Nanobody substitutions against a bacterial NAD(P)-binding domain-containing protein

Target, the NAD(P)-binding domain-containing protein: MTSTRTAIVLGASGSVGTALIRALLHDEGFGTVITLSRRSLPEVVTMARAAGRTLVEKLVPDMQPESLTAATLEAARETPGELEGFSVLGIGAGTAKLTIDEHRAVDVALNEAFARGLRDSGKVQHLAFMSAVAADATASTSGSGAAGMARYNRVKGESEQAVRASGPAVVSVFRPAMIMGSQHTPWILGITLPLFGFLTPAKYKSIHVDQIAKAMIATARKHPASSATYHYPEMMDLIANDRR

Starting nanobody, numbered sequentially along the chain: QVQLVESGGGVVQTGDSLMLSCTVSGHDLSFSIVGWFRQTPRKQREFVAAIFWFDGNTIYGNSVKGRFTVSRDNAKNMVYLRMNSLKPEDTAVYFCAVAFLFNNVVEEVETYAYWGQGTQVTVSS

In silico complex, binder last:
Amino acid sequence: MTSTRTAIVLGASGSVGTALIRALLHDEGFGTVITLSRRSLPEVVTMARAAGRTLVEKLVPDMQPESLTAATLEAARETPGELEGFSVLGIGAGTAKLTIDEHRAVDVALNEAFARGLRDSGKVQHLAFMSAVAADATASTSGSGAAGMARYNRVKGESEQAVRASGPAVVSVFRPAMIMGSQHTPWILGITLPLFGFLTPAKYKSIHVDQIAKAMIATARKHPASSATYHYPEMMDLIANDRR
Amino acid sequence: QVQLVESGGGVVQTGDSLMLSCTVSGHDLSFSIVGWFRQTPRKQREFVAAIFWFDGNTIYGNSVKGRFTVSRDNAKNMVYLRMNSLKPEDTAVYFCAVAFLFNNVVEEVETYAYWGQGTQVTVSS
């Protein structure tokens, strides 16, 4: 008999996080979902009750790296069976109003702390980690607004390096570009392809929160032997192959 | 340095159509999203529609789906919001906004770094 797997999730409060939790609660391979958050998430609690699934909310009120590592380690050690790690934590558009170090405090330090707790538990072999399409740890540290894209990409690249260095042996990195929310439907018939569709790399295509969630879960289901990076085309391949 | 200017607002009757325009200046839009939001005095800004410059995808808020259409003119760096079958509930100040950063959810106000001053649309009963 296969033991029920447990998902342990950082970043559940955001739109991608909510979509991920919803998908996990409806996946028969996951009997328990653990969230790490500053405060209780009523929407997530309601979803778990409606799905008849076990949700464990591990609260970290101060959300400091040391507290997060300890809470992650405790949650993993207290949970029997195989665990899969997921993080979608990050600061998005708000980064324009922050210093690079304030951005690092969330995207790098907290994700590293989570990854370390997963590794130190000895119970998590795989972390699925959401980054961004142009993550680059060598990018410029200056700029804001449109010019600040390099700085944003720098911090996302640093977060990838930190979770790889401190986390479980296998880290799957997901690099979406622009993201569409789950409560709005794309207008599929608004097609005009006059000039630039052929010249723009597929990795910059927009993606739904539900597609990101499905790709991350598909990777956890595959039990990959090695770390890899997934852009839009690779995420679509994961989703398509998972249905086979 | 990025500037957005809305135009085309006004007073119309229930059932009328109206087209808003937004001119975006100061930056290349190739990897950006231009969104439309609206605000009434009692409420926070509500997502109306957005267009992804990169792949041409559009997305609409549930209250306007089927009635509103967002489109663009690449050569002029302009975005349009065509509003059909207007209702008194559509009365609001309409804002255009632009976002440049990846890994952001397009329906969220916080995603957008730059905003226009807004244009009033009033729909009479």

All structures and binding effects here are computed and would need confirming by experiment.

With Asn57Tyr in place, the binder is predicted to bind the target worse. Asn57, in CDR2, hydrogen-bonds to the target's Ser206, and a bulky ring may be unable to do the job of that short amide. The mutant cannot be placed reliably on the target, so its own contacts are unknown. The starting design remains the running best.

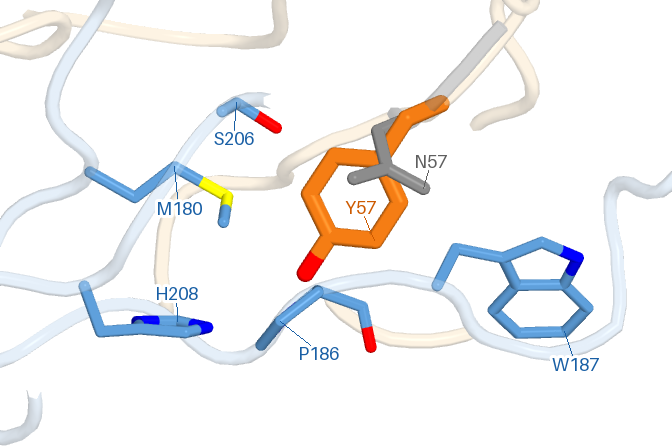
Asn57Tyr laid onto the earlier design's pose near target Met180, Ser206 and His208, with the old side chain gray, the new one orange and target residues blue. Each close-up shows one of several predicted models, with close polar atoms joined by dashes; the text goes by what most predictions agree on, which may be fewer bonds.

Phe52Asn/Phe102Leu against the running best gives a predicted advantage to the running best. Phe52 in CDR2 rests on target Met178, Met180 and Ser206, while Phe102 in CDR3 lies against a largely nonpolar patch including target Val133, Met149, Ala177 and Met178. Removing both rings probably costs hydrophobic packing, though the mutant's position is too uncertain to show this.

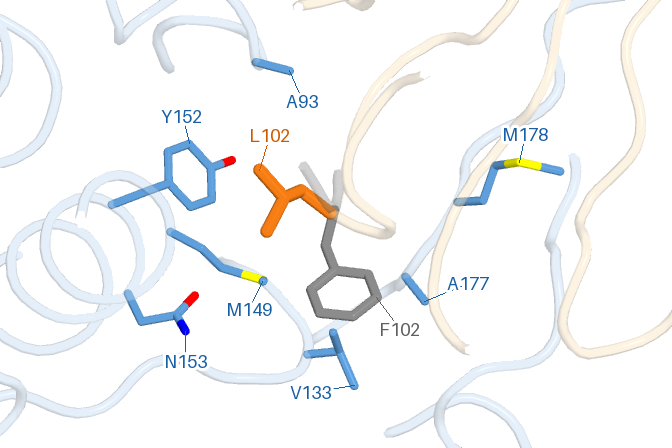
Phe102Leu with target Val133, Met149, Tyr152 and Met178.

The His27Leu/Phe102Met/Asn104Val/Glu107Ser mutant's predicted grip on the target is looser than before, and no dependable binding mode emerges. His27 in CDR1 only grazes the target, but in CDR3, Asn104 and Glu107 hydrogen-bond to the backbone of target Ala93 and Gly181, respectively. Valine has no polar side chain and serine has little reach, so those bonds may be lost along with the packing of the Phe102 ring.

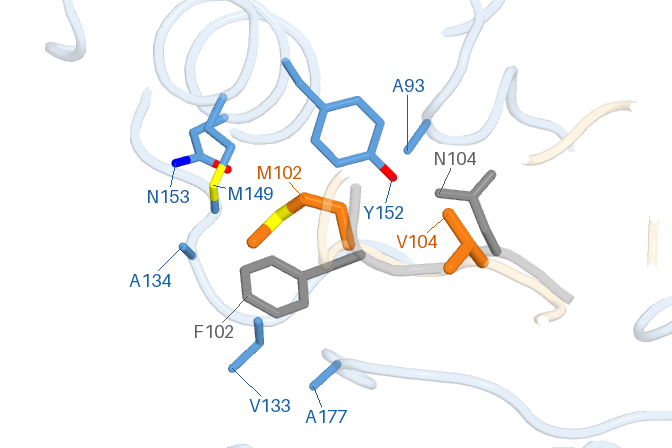
Phe102Met/Asn104Val with target Ala93, Val133, Met149 and Tyr152.

With Asp55Tyr/Thr58Ala/Phe102Tyr/Asn104Pro, predicted binding weakens. In CDR2, Asp55 hydrogen-bonds to target Ser206, and Thr58 is marginal to the interface. Tyr102 brings a hydroxyl to a largely nonpolar site, and Pro104 restricts a backbone that had been hydrogen-bonded to target Ile179. Either could hurt, but the complex is poorly defined and no single substitution can be blamed.

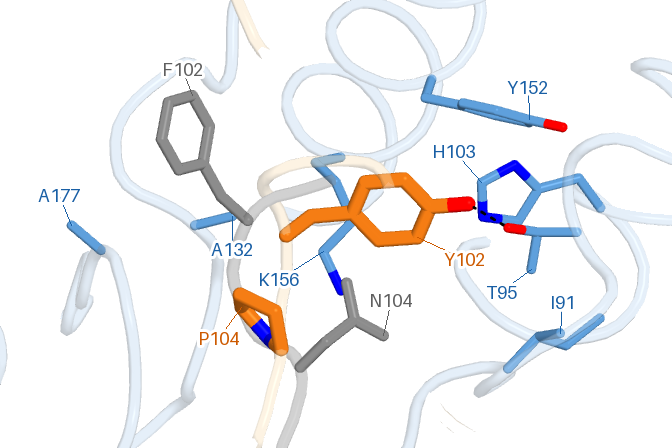
Phe102Tyr/Asn104Pro with target Ile91, Ala132, Tyr152 and Ala177.

Given Thr58Ile/Phe100His/Glu107Gln/Thr111Glu, the binder is expected to bind worse. Both threonines only brush the target, whereas Phe100 in CDR3 sits against target Ala146 and Glu107 meets target Gly181 and His184. A more polar ring at 100 or the shift of negative charge from 107 to 111 might be responsible, but the model offers no trustworthy arrangement to check. The starting design is still the running best.

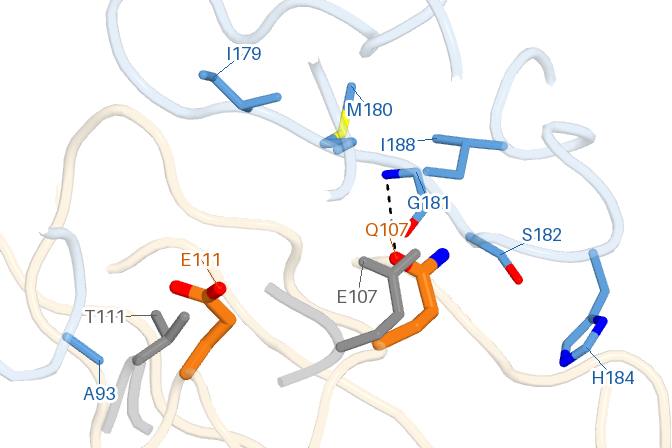
Glu107Gln/Thr111Glu with target Ala93, Gly181 and His184.

Asp55Tyr/Leu101Ala/Asn104His/Val105Ile against the running best gives a large predicted advantage to the mutant, which becomes the new running best. The binder shifts on the target, and position 55 trades its hydrogen bonds to target Ser206 for ring packing against Thr200, Pro201 and Tyr204. Nearby, binder Asn57 gains a hydrogen bond to the backbone of target Tyr204.

In CDR3, the smaller Ala101 keeps its contact with target Tyr152 and adds Gly92. His104 lies against target Ile91 and Gly92 and hydrogen-bonds to the Gly92 backbone, replacing the asparagine's bonds to Ala93 and Ile179. Ile105 stays on target Ser15 and exchanges Ile179 for Gly181 and Val209. Less bulk at 101 and more at 105 may help the loop settle, but the credit belongs to the set. Asp55Tyr also appeared in an earlier losing mutant, so it is no guarantee of a gain.

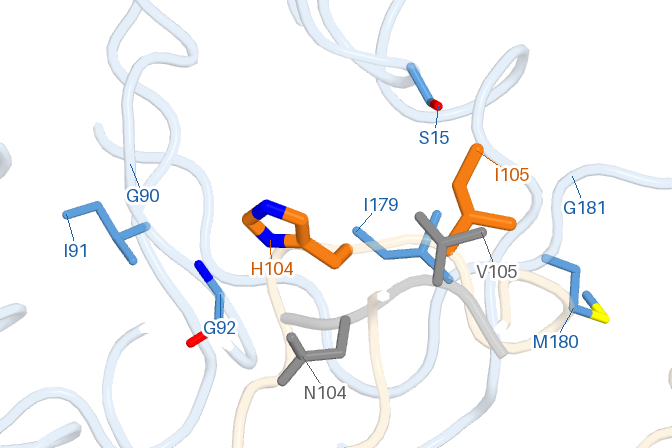
Asn104His/Val105Ile with target Ser15, Ile91, Gly92 and Gly181.

The Asn57Tyr mutant of this new running best has a far looser predicted grip. Binder Asn57 now touches target Thr200 and hydrogen-bonds to both Ser206 and the backbone of Tyr204. Tyrosine again leaves the complex unresolved, suggesting that the site suits a compact polar group in either binding position.

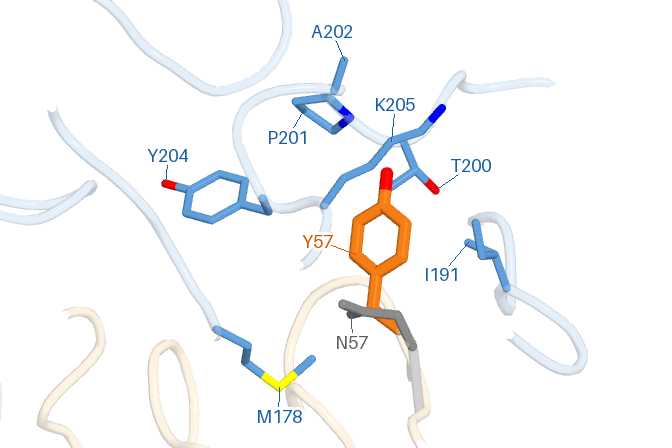
Asn57Tyr with target Thr200, Pro201, Tyr204 and Lys205.

With Ser32Ala/Phe102Gly/Asn103Gly/Ile105Val, predicted binding weakens sharply. Gly102 makes a backbone hydrogen bond to target Tyr152 but gives up the ring's packing on Val133, Met149, Ala177 and Met178. Gly103 swaps the asparagine's bonds to target Tyr152 for backbone bonds to Pro176 and Ala177. Val105 touches target Ile179 instead of Ser15, Gly181 and Val209, and Ala32 in CDR1 loses a faint contact with Met149. The new backbone bonds apparently cannot make up for the lost side chains, and adjacent glycines may also make CDR3 floppier.

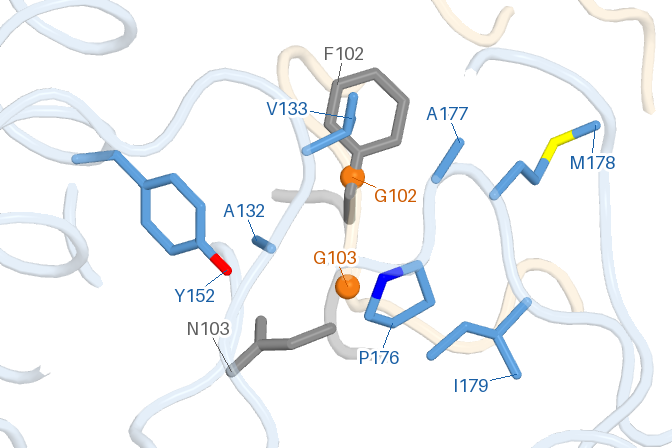
Phe102Gly/Asn103Gly with target Val133, Tyr152, Pro176 and Ala177.

Carrying Ile33Leu/Ile51Met/Tyr55Gln/Ala101Ile, the binder is predicted to bind much worse. Ile33 in CDR1 leans on target Met178, which Ile51 in CDR2 only skims. Gln55 removes the ring that covered target Thr200, Pro201 and Tyr204, and Ile101 adds a branched side chain where alanine sat against Gly92 and Tyr152. Lost packing and crowding are both possible, but the mutant's placement is too doubtful to tell.

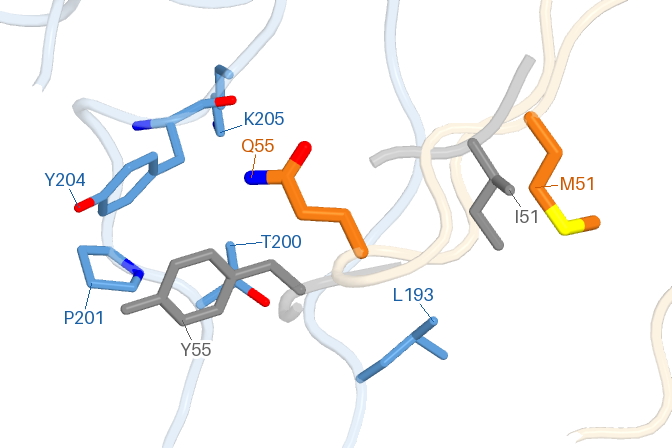
Ile51Met/Tyr55Gln with target Thr200, Pro201 and Tyr204.

Tyr55Leu/Thr58Trp/Phe100Met/Asn103Ile against the running best gives a wide predicted advantage to the running best. Thr58 has no lasting target contact and Phe100 only slight ones. Leu55 remains hydrophobic but lacks a flat ring, and the side chain of Ile103 cannot hydrogen-bond to target Tyr152 as asparagine did. These last two are plausible causes, though no convincing complex is modelled.

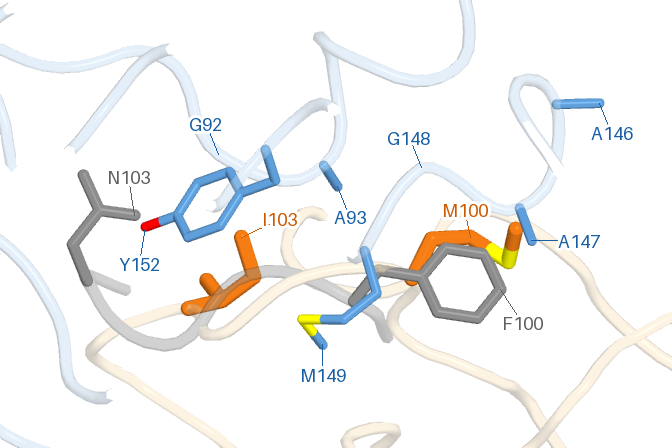
Phe100Met/Asn103Ile laid onto the earlier design's pose near target Ala146, Met149 and Tyr152.

The Thr111Phe mutant's predicted grip is tighter than before, and it becomes the running best. This CDR3 position only grazes target Ala93 with either side chain, so direct contact does not explain the gain. Elsewhere, the backbone of binder Ala113 gains a hydrogen bond to target Lys97, while Asn57 loses its bond to target Ser206 and His104 its contact with target Ile91. The ring may act indirectly by reshaping the loop.

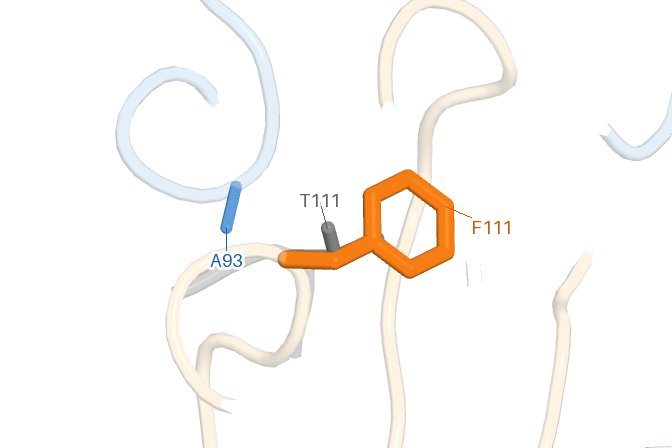
Thr111Phe with target Ala93.

With Ser32Ala/Asn57Tyr, predicted binding weakens greatly and the binder finds no well-defined position. Ser32 has only a faint contact with target Met149, while Asn57 touches target Thr200 and hydrogen-bonds to the Tyr204 backbone. Tyrosine is the likelier cause, since it has already lost twice on its own. The Ser206 bond is already absent here, so its loss cannot be the whole explanation.

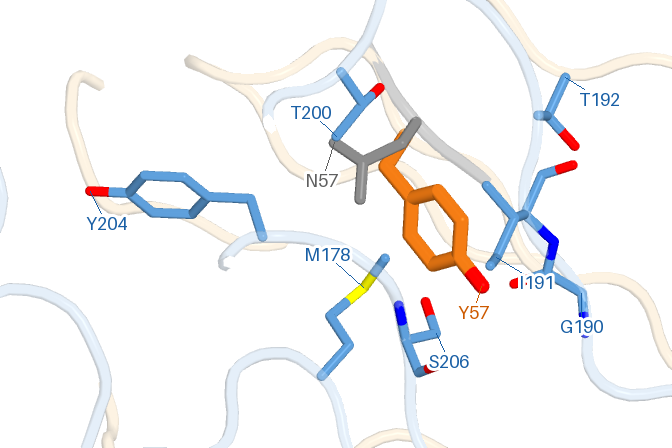
Asn57Tyr laid onto the earlier design's pose near target Thr200, Tyr204 and Ser206.

With Asp28Gly/Ala113Val in place, the binder is predicted to bind the target better, and this mutant becomes the running best. Val113 in CDR3 keeps the backbone hydrogen bond to target Lys97 and adds packing against Ala93, Ala96 and Lys97, a surface whose methyl groups and lysine stem should suit a small hydrophobic residue. In CDR1, Gly28 gives up the aspartate's contacts with target Gly145 and Ala146 and just brushes Ala147. Binder Phe100 now reaches target Ala96, Ser32 settles on target Met149, and Asn57 regains its bond to target Ser206, although a few other contacts disappear. Valine offers the more direct explanation, but neither substitution is tested alone.

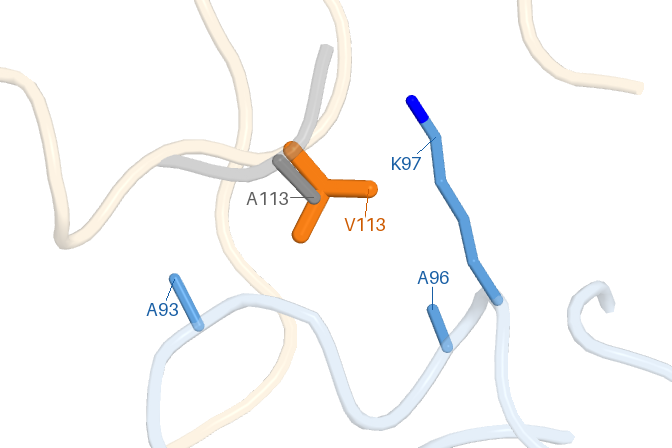
Ala113Val with target Ala93, Ala96 and Lys97.

Leu29Tyr/Tyr55Asn against the running best gives a large predicted advantage to the running best. Position 29 in CDR1 makes no persistent target contact either way. Asn55 still touches target Thr200 and hydrogen-bonds to the Tyr204 backbone, but no longer packs against Pro201 or Tyr204, and binder Asn57 loses its bond to target Ser206. The missing ring is the likely cost, although Tyr29 could also disturb its own loop.

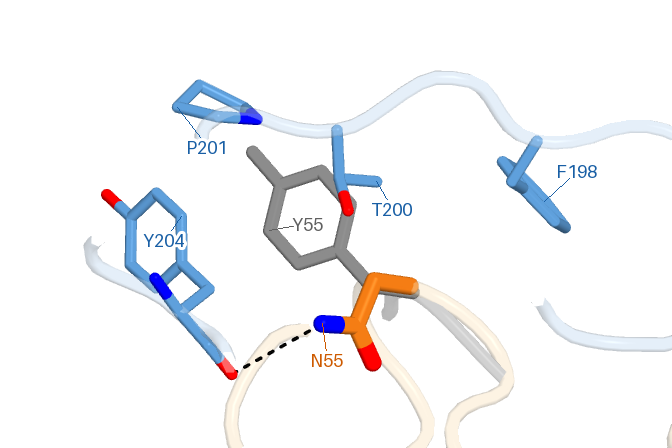
Tyr55Asn with target Thr200, Pro201 and Tyr204.

The best design overall carries Asp28Gly/Asp55Tyr/Leu101Ala/Asn104His/Val105Ile/Thr111Phe/Ala113Val. It is predicted to bind far better than the starting design, and its interface is modelled with confidence.

Final sequence: QVQLVESGGGVVQTGDSLMLSCTVSGHGLSFSIVGWFRQTPRKQREFVAAIFWFYGNTIYGNSVKGRFTVSRDNAKNMVYLRMNSLKPEDTAVYFCAVAFAFNHIVEEVEFYVYWGQGTQVTVSS

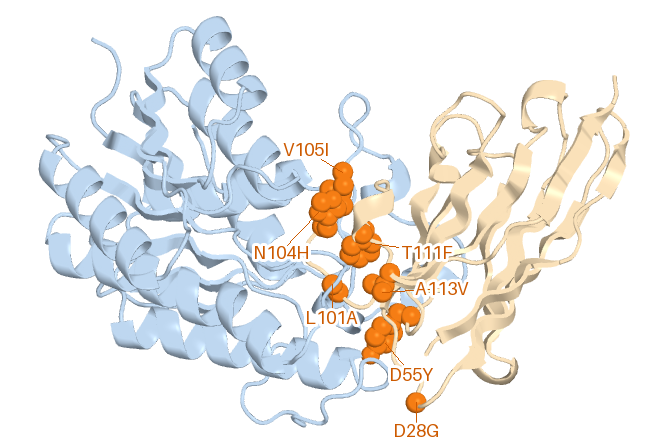
The whole final complex, with the target pale blue, the binder pale orange and the side chains that differ from the start as orange spheres.

The predictions favor a binder that covers the target's hydrophobic patches and hydrogen-bonds to the backbone beside them. In CDR2, they favor an aromatic ring at 55 over target Thr200, Pro201 and Tyr204, and a compact asparagine at 57 bonding to Thr200, Tyr204 and Ser206. Hydrophobic binder residues Ile33, Phe52 and Ile59 cover target Met178.

In CDR3, they favor a small Ala101 against target Tyr152 and Phe102 on target Val133 and Met149. Polar Asn103, His104 and Glu107 bond to target Ile91, Ser15 and Gly181, respectively, and the backbone of Val106 pairs with target Ile179. Branched hydrophobic residues suit position 105, by target Met180 and Val209, and position 113, by target Ala96 and Lys97. Phenylalanine is preferred to threonine at 111 despite making little contact.

The clearest substitution to avoid is Asn57Tyr. The predictions also disfavor replacing Phe102, Asn103, Glu107 or the acquired Tyr55, though that evidence comes only from mutants with more than one substitution.